# Fitting a minibinder to a putative restriction endonuclease domain

A leucine on one of the target's helices sits where the binder's helix and last strand come together. It belongs to a putative restriction endonuclease domain-containing protein from Myxococcota, and our binder is a 64-residue miniprotein.

Target: MPFQRENSPIPIPPPGEDELPYDDGEPMESERHRAQMDMLIEVLKLFWRDRDDVFVAGNMAIYFSELQAKKNDFRGPDVFVVLDTNRRERKSWVVWQEDGRTPDVVIELLSESTEAVDRGEKMRVYAKLLRVPEYYLFDPFSGAFEAYALDRATRSYVPVPPEANGDVVSACLGLRLGVRHGTYLGLEADWLRWLDAKGRVLPTAEEQARAAEEQARAAGDEAKRLAARLAAYERHFGPLPGGSSD

Starting binder: MSRYDDLKIVQFYYSKEDGEVYFDTEESREGFEEFLELLGLDDYKELGLEDLDEDEAKLSIFFM

This is the structural model for those sequences.
Amino acid sequence: MPFQRENSPIPIPPPGEDELPYDDGEPMESERHRAQMDMLIEVLKLFWRDRDDVFVAGNMAIYFSELQAKKNDFRGPDVFVVLDTNRRERKSWVVWQEDGRTPDVVIELLSESTEAVDRGEKMRVYAKLLRVPEYYLFDPFSGAFEAYALDRATRSYVPVPPEANGDVVSACLGLRLGVRHGTYLGLEADWLRWLDAKGRVLPTAEEQARAAEEQARAAGDEAKRLAARLAAYERHFGPLPGGSSD
Amino acid sequence: MSRYDDLKIVQFYYSKEDGEVYFDTEESREGFEEFLELLGLDDYKELGLEDLDEDEAKLSIFFM
């Protein structure tokens, strides 16, 4: 068996996630930026809570090269989604430990300090090296929203025109993204939101809890109304037959 | 159709002594050249390998 190395053709295994750095020490850009990132992640995790075949994360390194670790150059996207995988907890996404899987969707939240990198180097890496199908850019302060789909033949991003109302279809997820004004974590802003296929906003945990409380209140009111009708009936016609035997 | 069918694995060896990159296989050399082309780099010296702590290193790159 021919050797192409001094001692062995077997490559030295690259480091696993326990051996790779995952915290670069850089602070989050702002409270608004963090809140927008958290919202996008929370909503998908809540929506997919019964699925075991997707991974959603943010501000997590995506390793495709040992050079990233050695140059301390491993800052990942603000939000990413990987389909056809598992939900195990990870310190970083290590491509060589994930059967070559890379994100299906990446969202970068723009700031003055990061915009050039998000439109330059990162955009090239996601398109050329990782072949990420969907790339989204959102400015949490201006509300500017851009969508890109990978052209596999050229390995380049092509702008995706929004629908008439500004929403964009995520073909990979079977969802939409759109900007909606509202309050989240006490902050009033124009938020990038996940939408279902019909354009309805997927709720945050707080919004879902509020809806459930309203539903319970309405059901209680209906039960009271039915009880009052039954009591009135029984005053005129006598008690209902005893079905309590079962 | 799977975009994961064609994972490329590039292993290369760098020495600060001569500032050169070496490969054990033709496949890795071709993959390294493709990696540079995909990044829009003319020369591997733009990767900043001279800034690494180690005087010699063997490194792996994985890309689609």

Every structure and every effect on binding here is computed, not measured. Each mutant is made from the best design so far and compared with it.

## The helix and the last strand

Problem: What is the expected affinity change for p.Leu38Asp + p.Leu39Glu?

Solution: A large decrease. Both binder leucines lie in the helix and rest on target Leu129, with Leu38 also reaching Lys128 and Arg155. The mutant has no reliable pose, plausibly because carboxylates make poor cover for a hydrophobic surface.

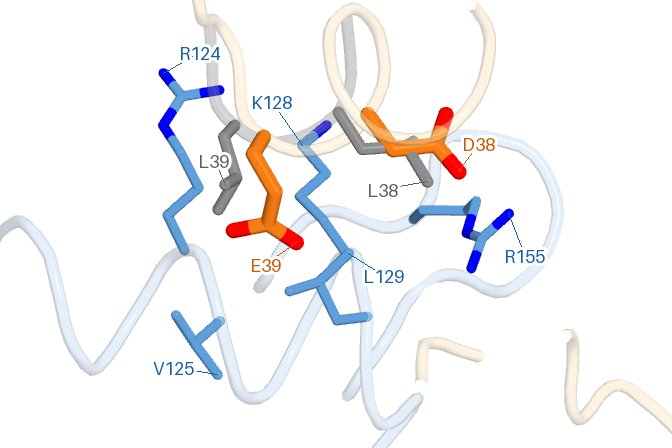
Mutations p.Leu38Asp + p.Leu39Glu, laid onto the earlier pose near target Lys128, Leu129 and Arg155, with old side chains gray, new ones orange and target residues blue. Throughout, dashed lines are the polar contacts of just the one model drawn; the text goes by what most predictions agree on, which may be fewer bonds.

Problem: Would p.Leu38Asp + p.Ser60Gln be predicted to mature affinity?

Solution: No, it erodes predicted affinity. Asp38 gains a salt bridge to target Arg155, but the backbone hydrogen bond to Arg124 goes. On the binder's last strand, Gln60 loses serine's side-chain hydrogen bond to target Glu66. Either mutation could be responsible.

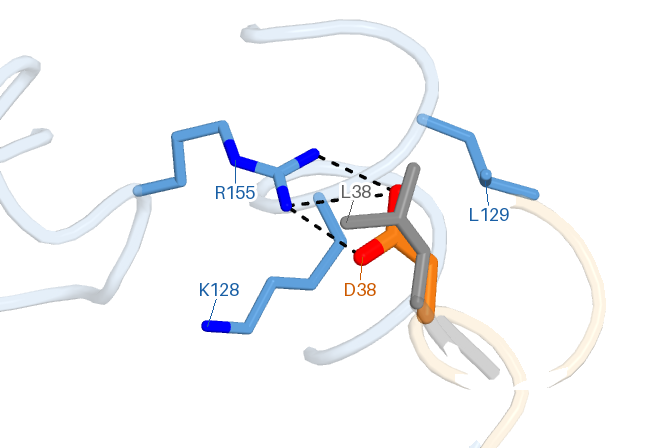
Mutation p.Leu38Asp beside target Lys128, Leu129 and Arg155.

Problem: Does p.Ser60Ile + p.Met64Asp bind more tightly in the model?

Solution: No, about as tightly. Ile60 trades the hydrogen bonds with target Glu66 for packing against Ser65. At the binder's C-terminus, Asp64 leaves target Leu129 and Leu130 but forms a salt bridge with Arg155. Gains and losses may cancel.

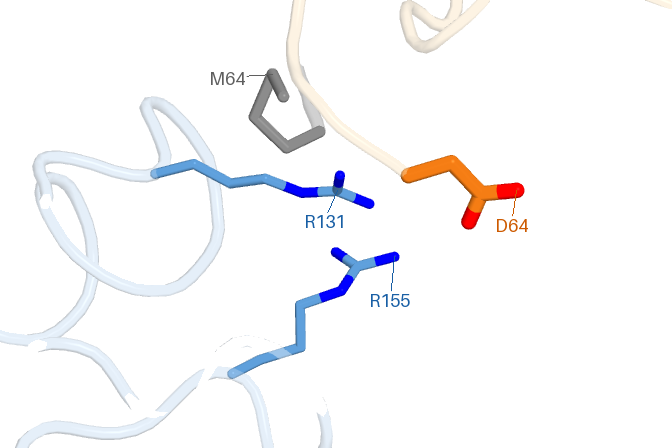
Mutation p.Met64Asp near target Arg131 and Arg155, with the old binder laid onto the new pose.

Problem: Could you check whether p.Leu39Val + p.Ile61Thr gives the target a stronger predicted partner?

Solution: No, a weaker one. Val39 still touches target Leu129, and the strand's Thr61 adds a hydrogen bond to target Ser65. However, binder Met64 slips off Leu129 and binder Glu34 loses its salt bridge to Arg155, which may outweigh that gain.

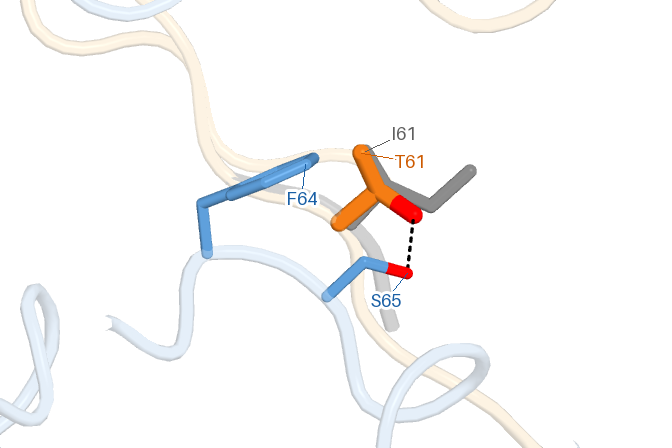
Mutation p.Ile61Thr beside target Phe64 and Ser65.

Problem: How is affinity expected to change with p.Thr25Asn + p.Met64Glu?

Solution: It decreases. Binder loop position 25 makes no lasting contact either way. Glu64 pairs with target Arg131 but gives up Leu129 and Leu130, and binder Glu34 again loses Arg155. The new charge pair apparently fails to compensate.

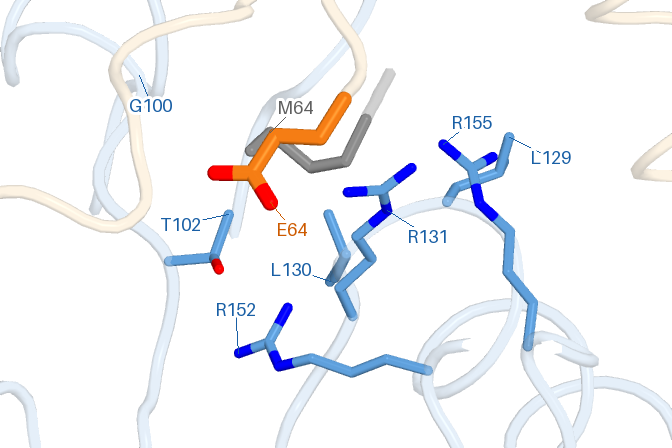
Mutation p.Met64Glu among target Leu129, Leu130, Arg131 and Arg155.

Problem: Would the model count p.Ser60His as affinity-maturing?

Solution: Yes, by a large margin, and it is carried forward. Like serine, His60 hydrogen-bonds to target Glu66, but it also packs against Pro14, and its backbone bonds to Ser65. A ring that is both flat and polar probably suits this spot between a proline and a carboxylate.

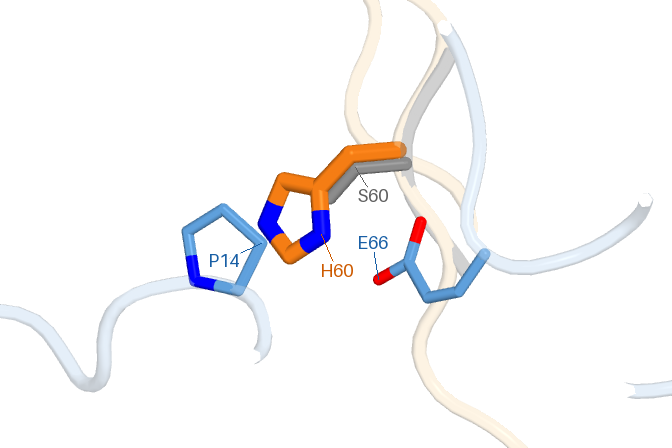
Mutation p.Ser60His with target Pro14 and Glu66.

Problem: Is p.Lys58Gln + p.His60Asn predicted to bind more tightly?

Solution: No, less tightly. On the same strand, Lys58 only grazes the target, whereas Gln58 lies against Pro11 and Ile12 and hydrogen-bonds to the Ile12 backbone. Asn60 still bonds to target Glu66 but no longer packs on it or Pro14, the likelier cost.

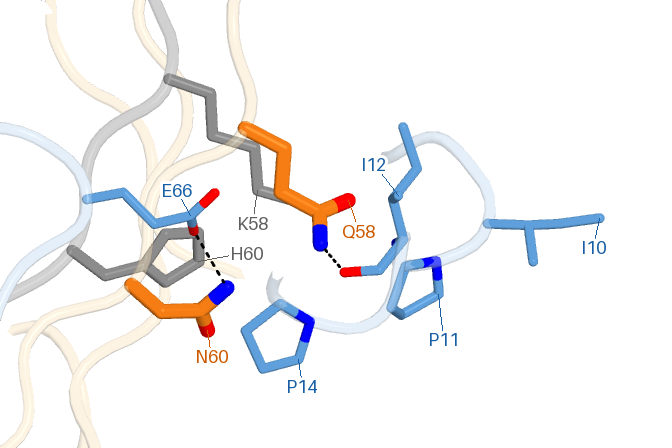
Mutations p.Lys58Gln + p.His60Asn near target Pro11, Ile12, Pro14 and Glu66.

Problem: Does p.His60Leu + p.Met64Asp make a stronger partner in the model?

Solution: No, a much weaker one. Leu60 packs against target Pro14 and Glu66, but its side chain cannot hydrogen-bond. Asp64 loses target Leu129 and Leu130, this time without a salt bridge. Packing alone may be insufficient at 60, though the two effects cannot be separated.

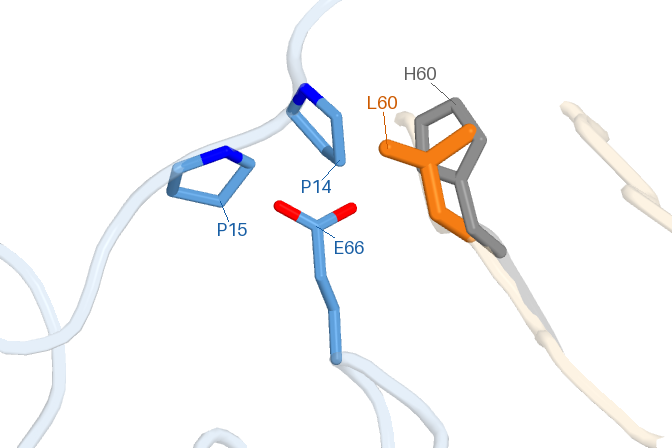
Mutation p.His60Leu beside target Pro14, Pro15 and Glu66.

Problem: What affinity change should we expect from p.His60Lys?

Solution: A large decrease. Lysine might seem a natural match for target Glu66, yet no salt bridge forms. Only its backbone bonds to Glu66, and the Pro14 packing disappears. A flexible cation evidently cannot replace the ring.

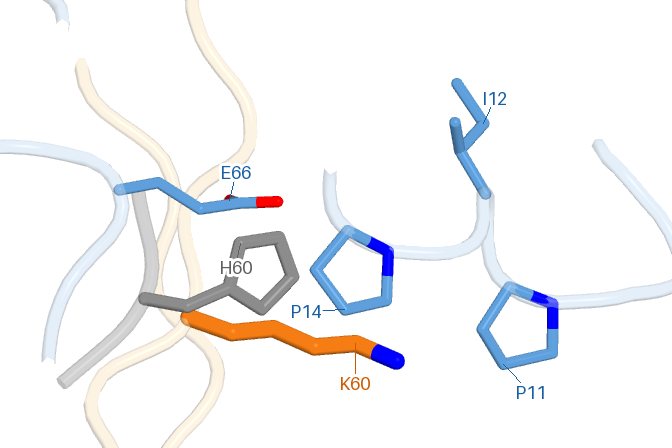
Mutation p.His60Lys near target Ile12, Pro14 and Glu66.

## The helix, the loops and the strand's end

Problem: Does p.Leu39Ile + p.Leu47Val mature predicted affinity?

Solution: No, it erodes it. Ile39 stays on target Leu129 and adds a backbone hydrogen bond to Arg124, while the loop's Val47 keeps the backbone bond to target Lys71. The contacts do not explain the loss, though β-branched residues such as isoleucine generally suit helices less well than leucine.

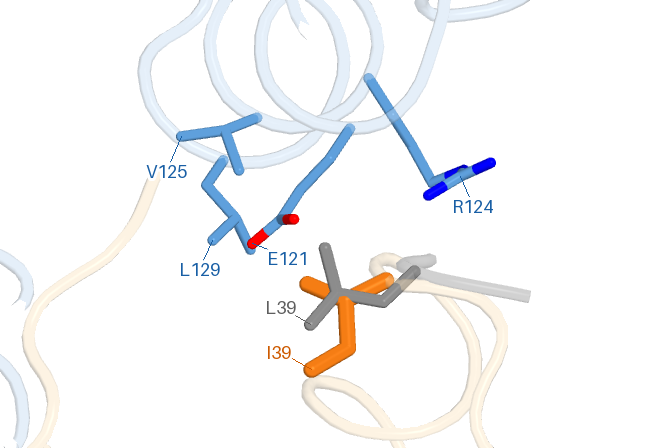
Mutation p.Leu39Ile beside target Arg124, Val125 and Leu129.

Problem: Does p.Arg3Gln tighten modelled binding?

Solution: No, it stays about level. Near the binder's N-terminus, Arg3 forms a salt bridge with target Asp104 and hydrogen bonds with Thr102, Pro103 and Arg131. Gln3 merely brushes Asp99 and Gly100, and the pose shifts. That network may contribute less than its appearance suggests.

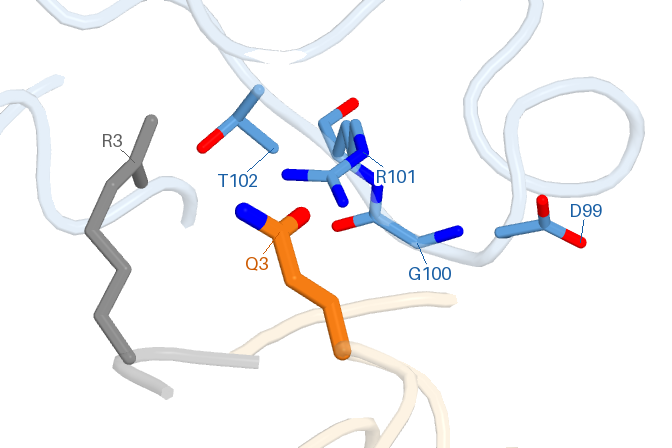
Mutation p.Arg3Gln near target Asp99, Gly100 and Thr102, with the old binder laid onto the new pose.

Problem: Would the target find a stronger predicted partner in p.Phe62Leu?

Solution: No, a weaker one. Binder Phe62 packs against target Pro14 and Trp96. Leu62 keeps Trp96 and the backbone pairing with target Phe64, but exchanges Pro14 for Val95. The aromatic ring probably spans this patch better.

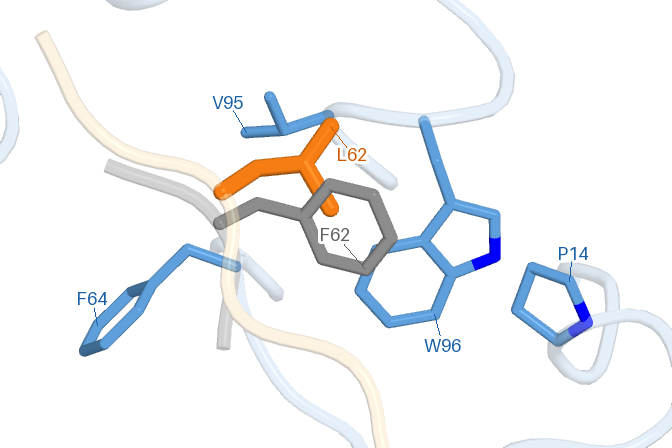
Mutation p.Phe62Leu among target Pro14, Phe64, Val95 and Trp96.

Problem: What is the expected effect of p.Leu59Tyr + p.Met64Ala on affinity?

Solution: None to speak of. The strand's Tyr59 stays on target Glu66 and swaps Lys70 for Leu67. Ala64 retains only a backbone bond to target Arg155, while binder Phe12 gains contact with Leu67. Either both positions are tolerant or the effects offset.

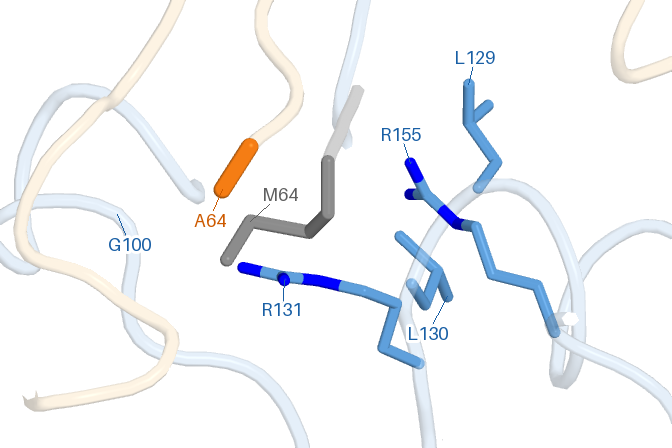
Mutation p.Met64Ala near target Leu129, Leu130, Arg131 and Arg155.

Problem: Would p.Leu38Lys be considered affinity-maturing in the model?

Solution: No, predicted affinity stays flat. Lys38 still packs against target Lys128 and Leu129, although its charge sits near Arg155 and binder Glu34 loses its salt bridge there. Lysine's hydrocarbon stem can presumably stand in for leucine.

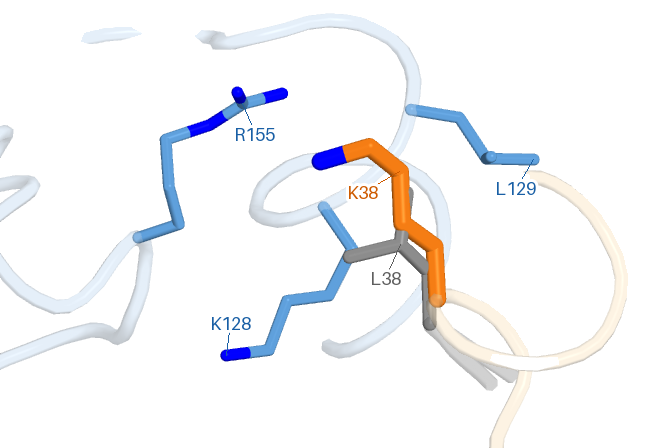
Mutation p.Leu38Lys beside target Lys128, Leu129 and Arg155.

## The proline-rich segment and the chain ends

Problem: Is p.Asp18Glu + p.Lys58Gln expected to hold the target more tightly?

Solution: Yes, more tightly, and both mutations are carried forward. The loop's Glu18 only skims target Arg5. Gln58 hydrogen-bonds to the backbone of target Ile10 and Ile12 and packs against Pro11 and Ile12, while binder Tyr13 gains Ser8 and Pro9. An amide suits exposed backbone, so Gln58 is the likelier contributor, though it is never tested alone.

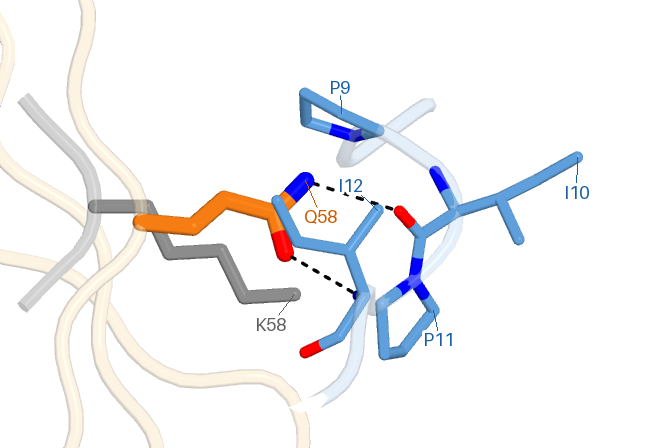
Mutation p.Lys58Gln along target Pro9, Ile10, Pro11 and Ile12.

Problem: Could you check whether p.Arg3Ser + p.Glu54Ser yields a stronger computed partner?

Solution: No, a weaker one. Salt bridges to target Asp104 and Lys70 both vanish, and binder Tyr4 lets go of target Gly100, Arg101 and Thr102. Since glutamine was tolerated at 3, losing the loop's Glu54 or displacing Tyr4 may matter more than losing arginine.

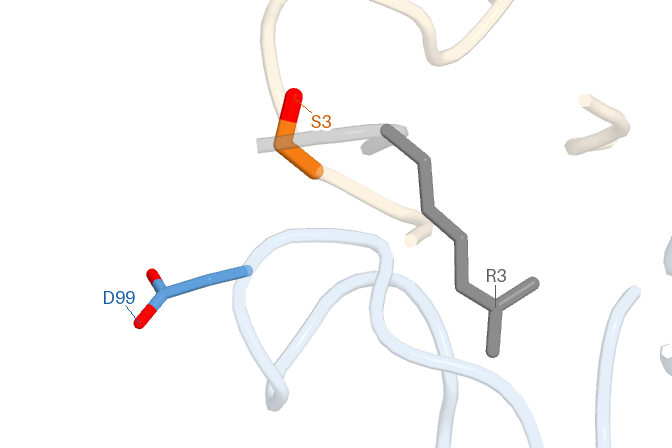
Mutation p.Arg3Ser near target Asp99, with the old binder laid onto the new pose.

Problem: What affinity change is expected for p.Phe35Tyr + p.Met64Leu?

Solution: An increase, and both are kept. In the helix, Tyr35 stays on target Leu129 but leaves Phe64. Leu64 preserves the backbone bonds to target Leu129 and Arg155 and the packing on Arg131, but drops Leu130. Binder Arg3 now packs against Arg131 too. These contacts do not clearly explain the gain or assign it to either mutation.

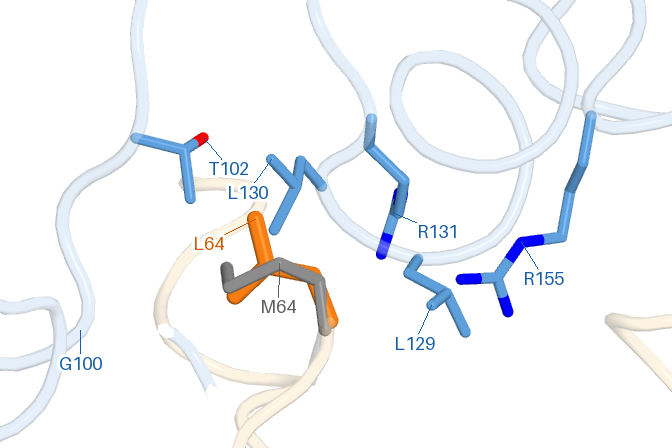
Mutation p.Met64Leu among target Leu129, Leu130, Arg131 and Arg155.

## The whole interface

The best design overall carries p.Asp18Glu + p.Phe35Tyr + p.Lys58Gln + p.Ser60His + p.Met64Leu. It is predicted to bind far better than the start, with a confidently modelled interface.

Final binder: MSRYDDLKIVQFYYSKEEGEVYFDTEESREGFEEYLELLGLDDYKELGLEDLDEDEAQLHIFFL

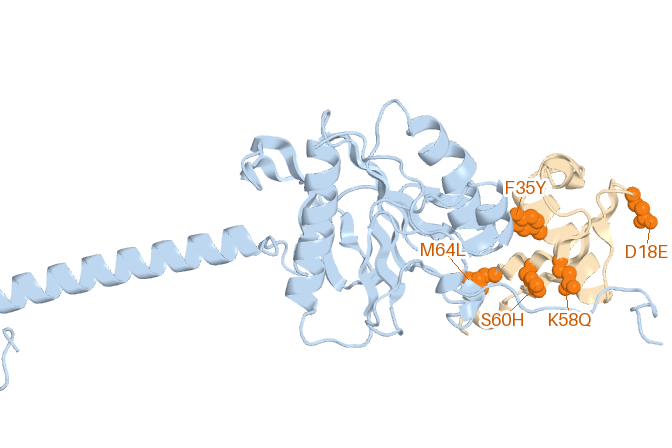
The final complex, with the target pale blue, the binder pale orange and side chains that differ from the start as orange spheres.

So what does this target want? The predictions favor a binder strand carrying histidine at 60, to pack on target Pro14 while hydrogen-bonding to Glu66, and phenylalanine at 62, to span Pro14 and Trp96. With less certainty, they favor glutamine at 58 against the target's Ile10 to Ile12 backbone.

Around target Leu129, they favor hydrocarbon cover: leucine at binder position 39, leucine or lysine at 38, and tyrosine at 35 together with leucine at 64. Binder Glu54 seems worth keeping opposite target Lys70, while Arg3 can give way to glutamine.

They disfavor lysine at 60 and leucine at 62. On evidence from paired mutations only, they also disfavor acids at 38 and 39, β-branching at 39, and asparagine or leucine at 60. Acids placed at 38 or 64 can pair with the target's arginines, but no such mutant improves predicted binding.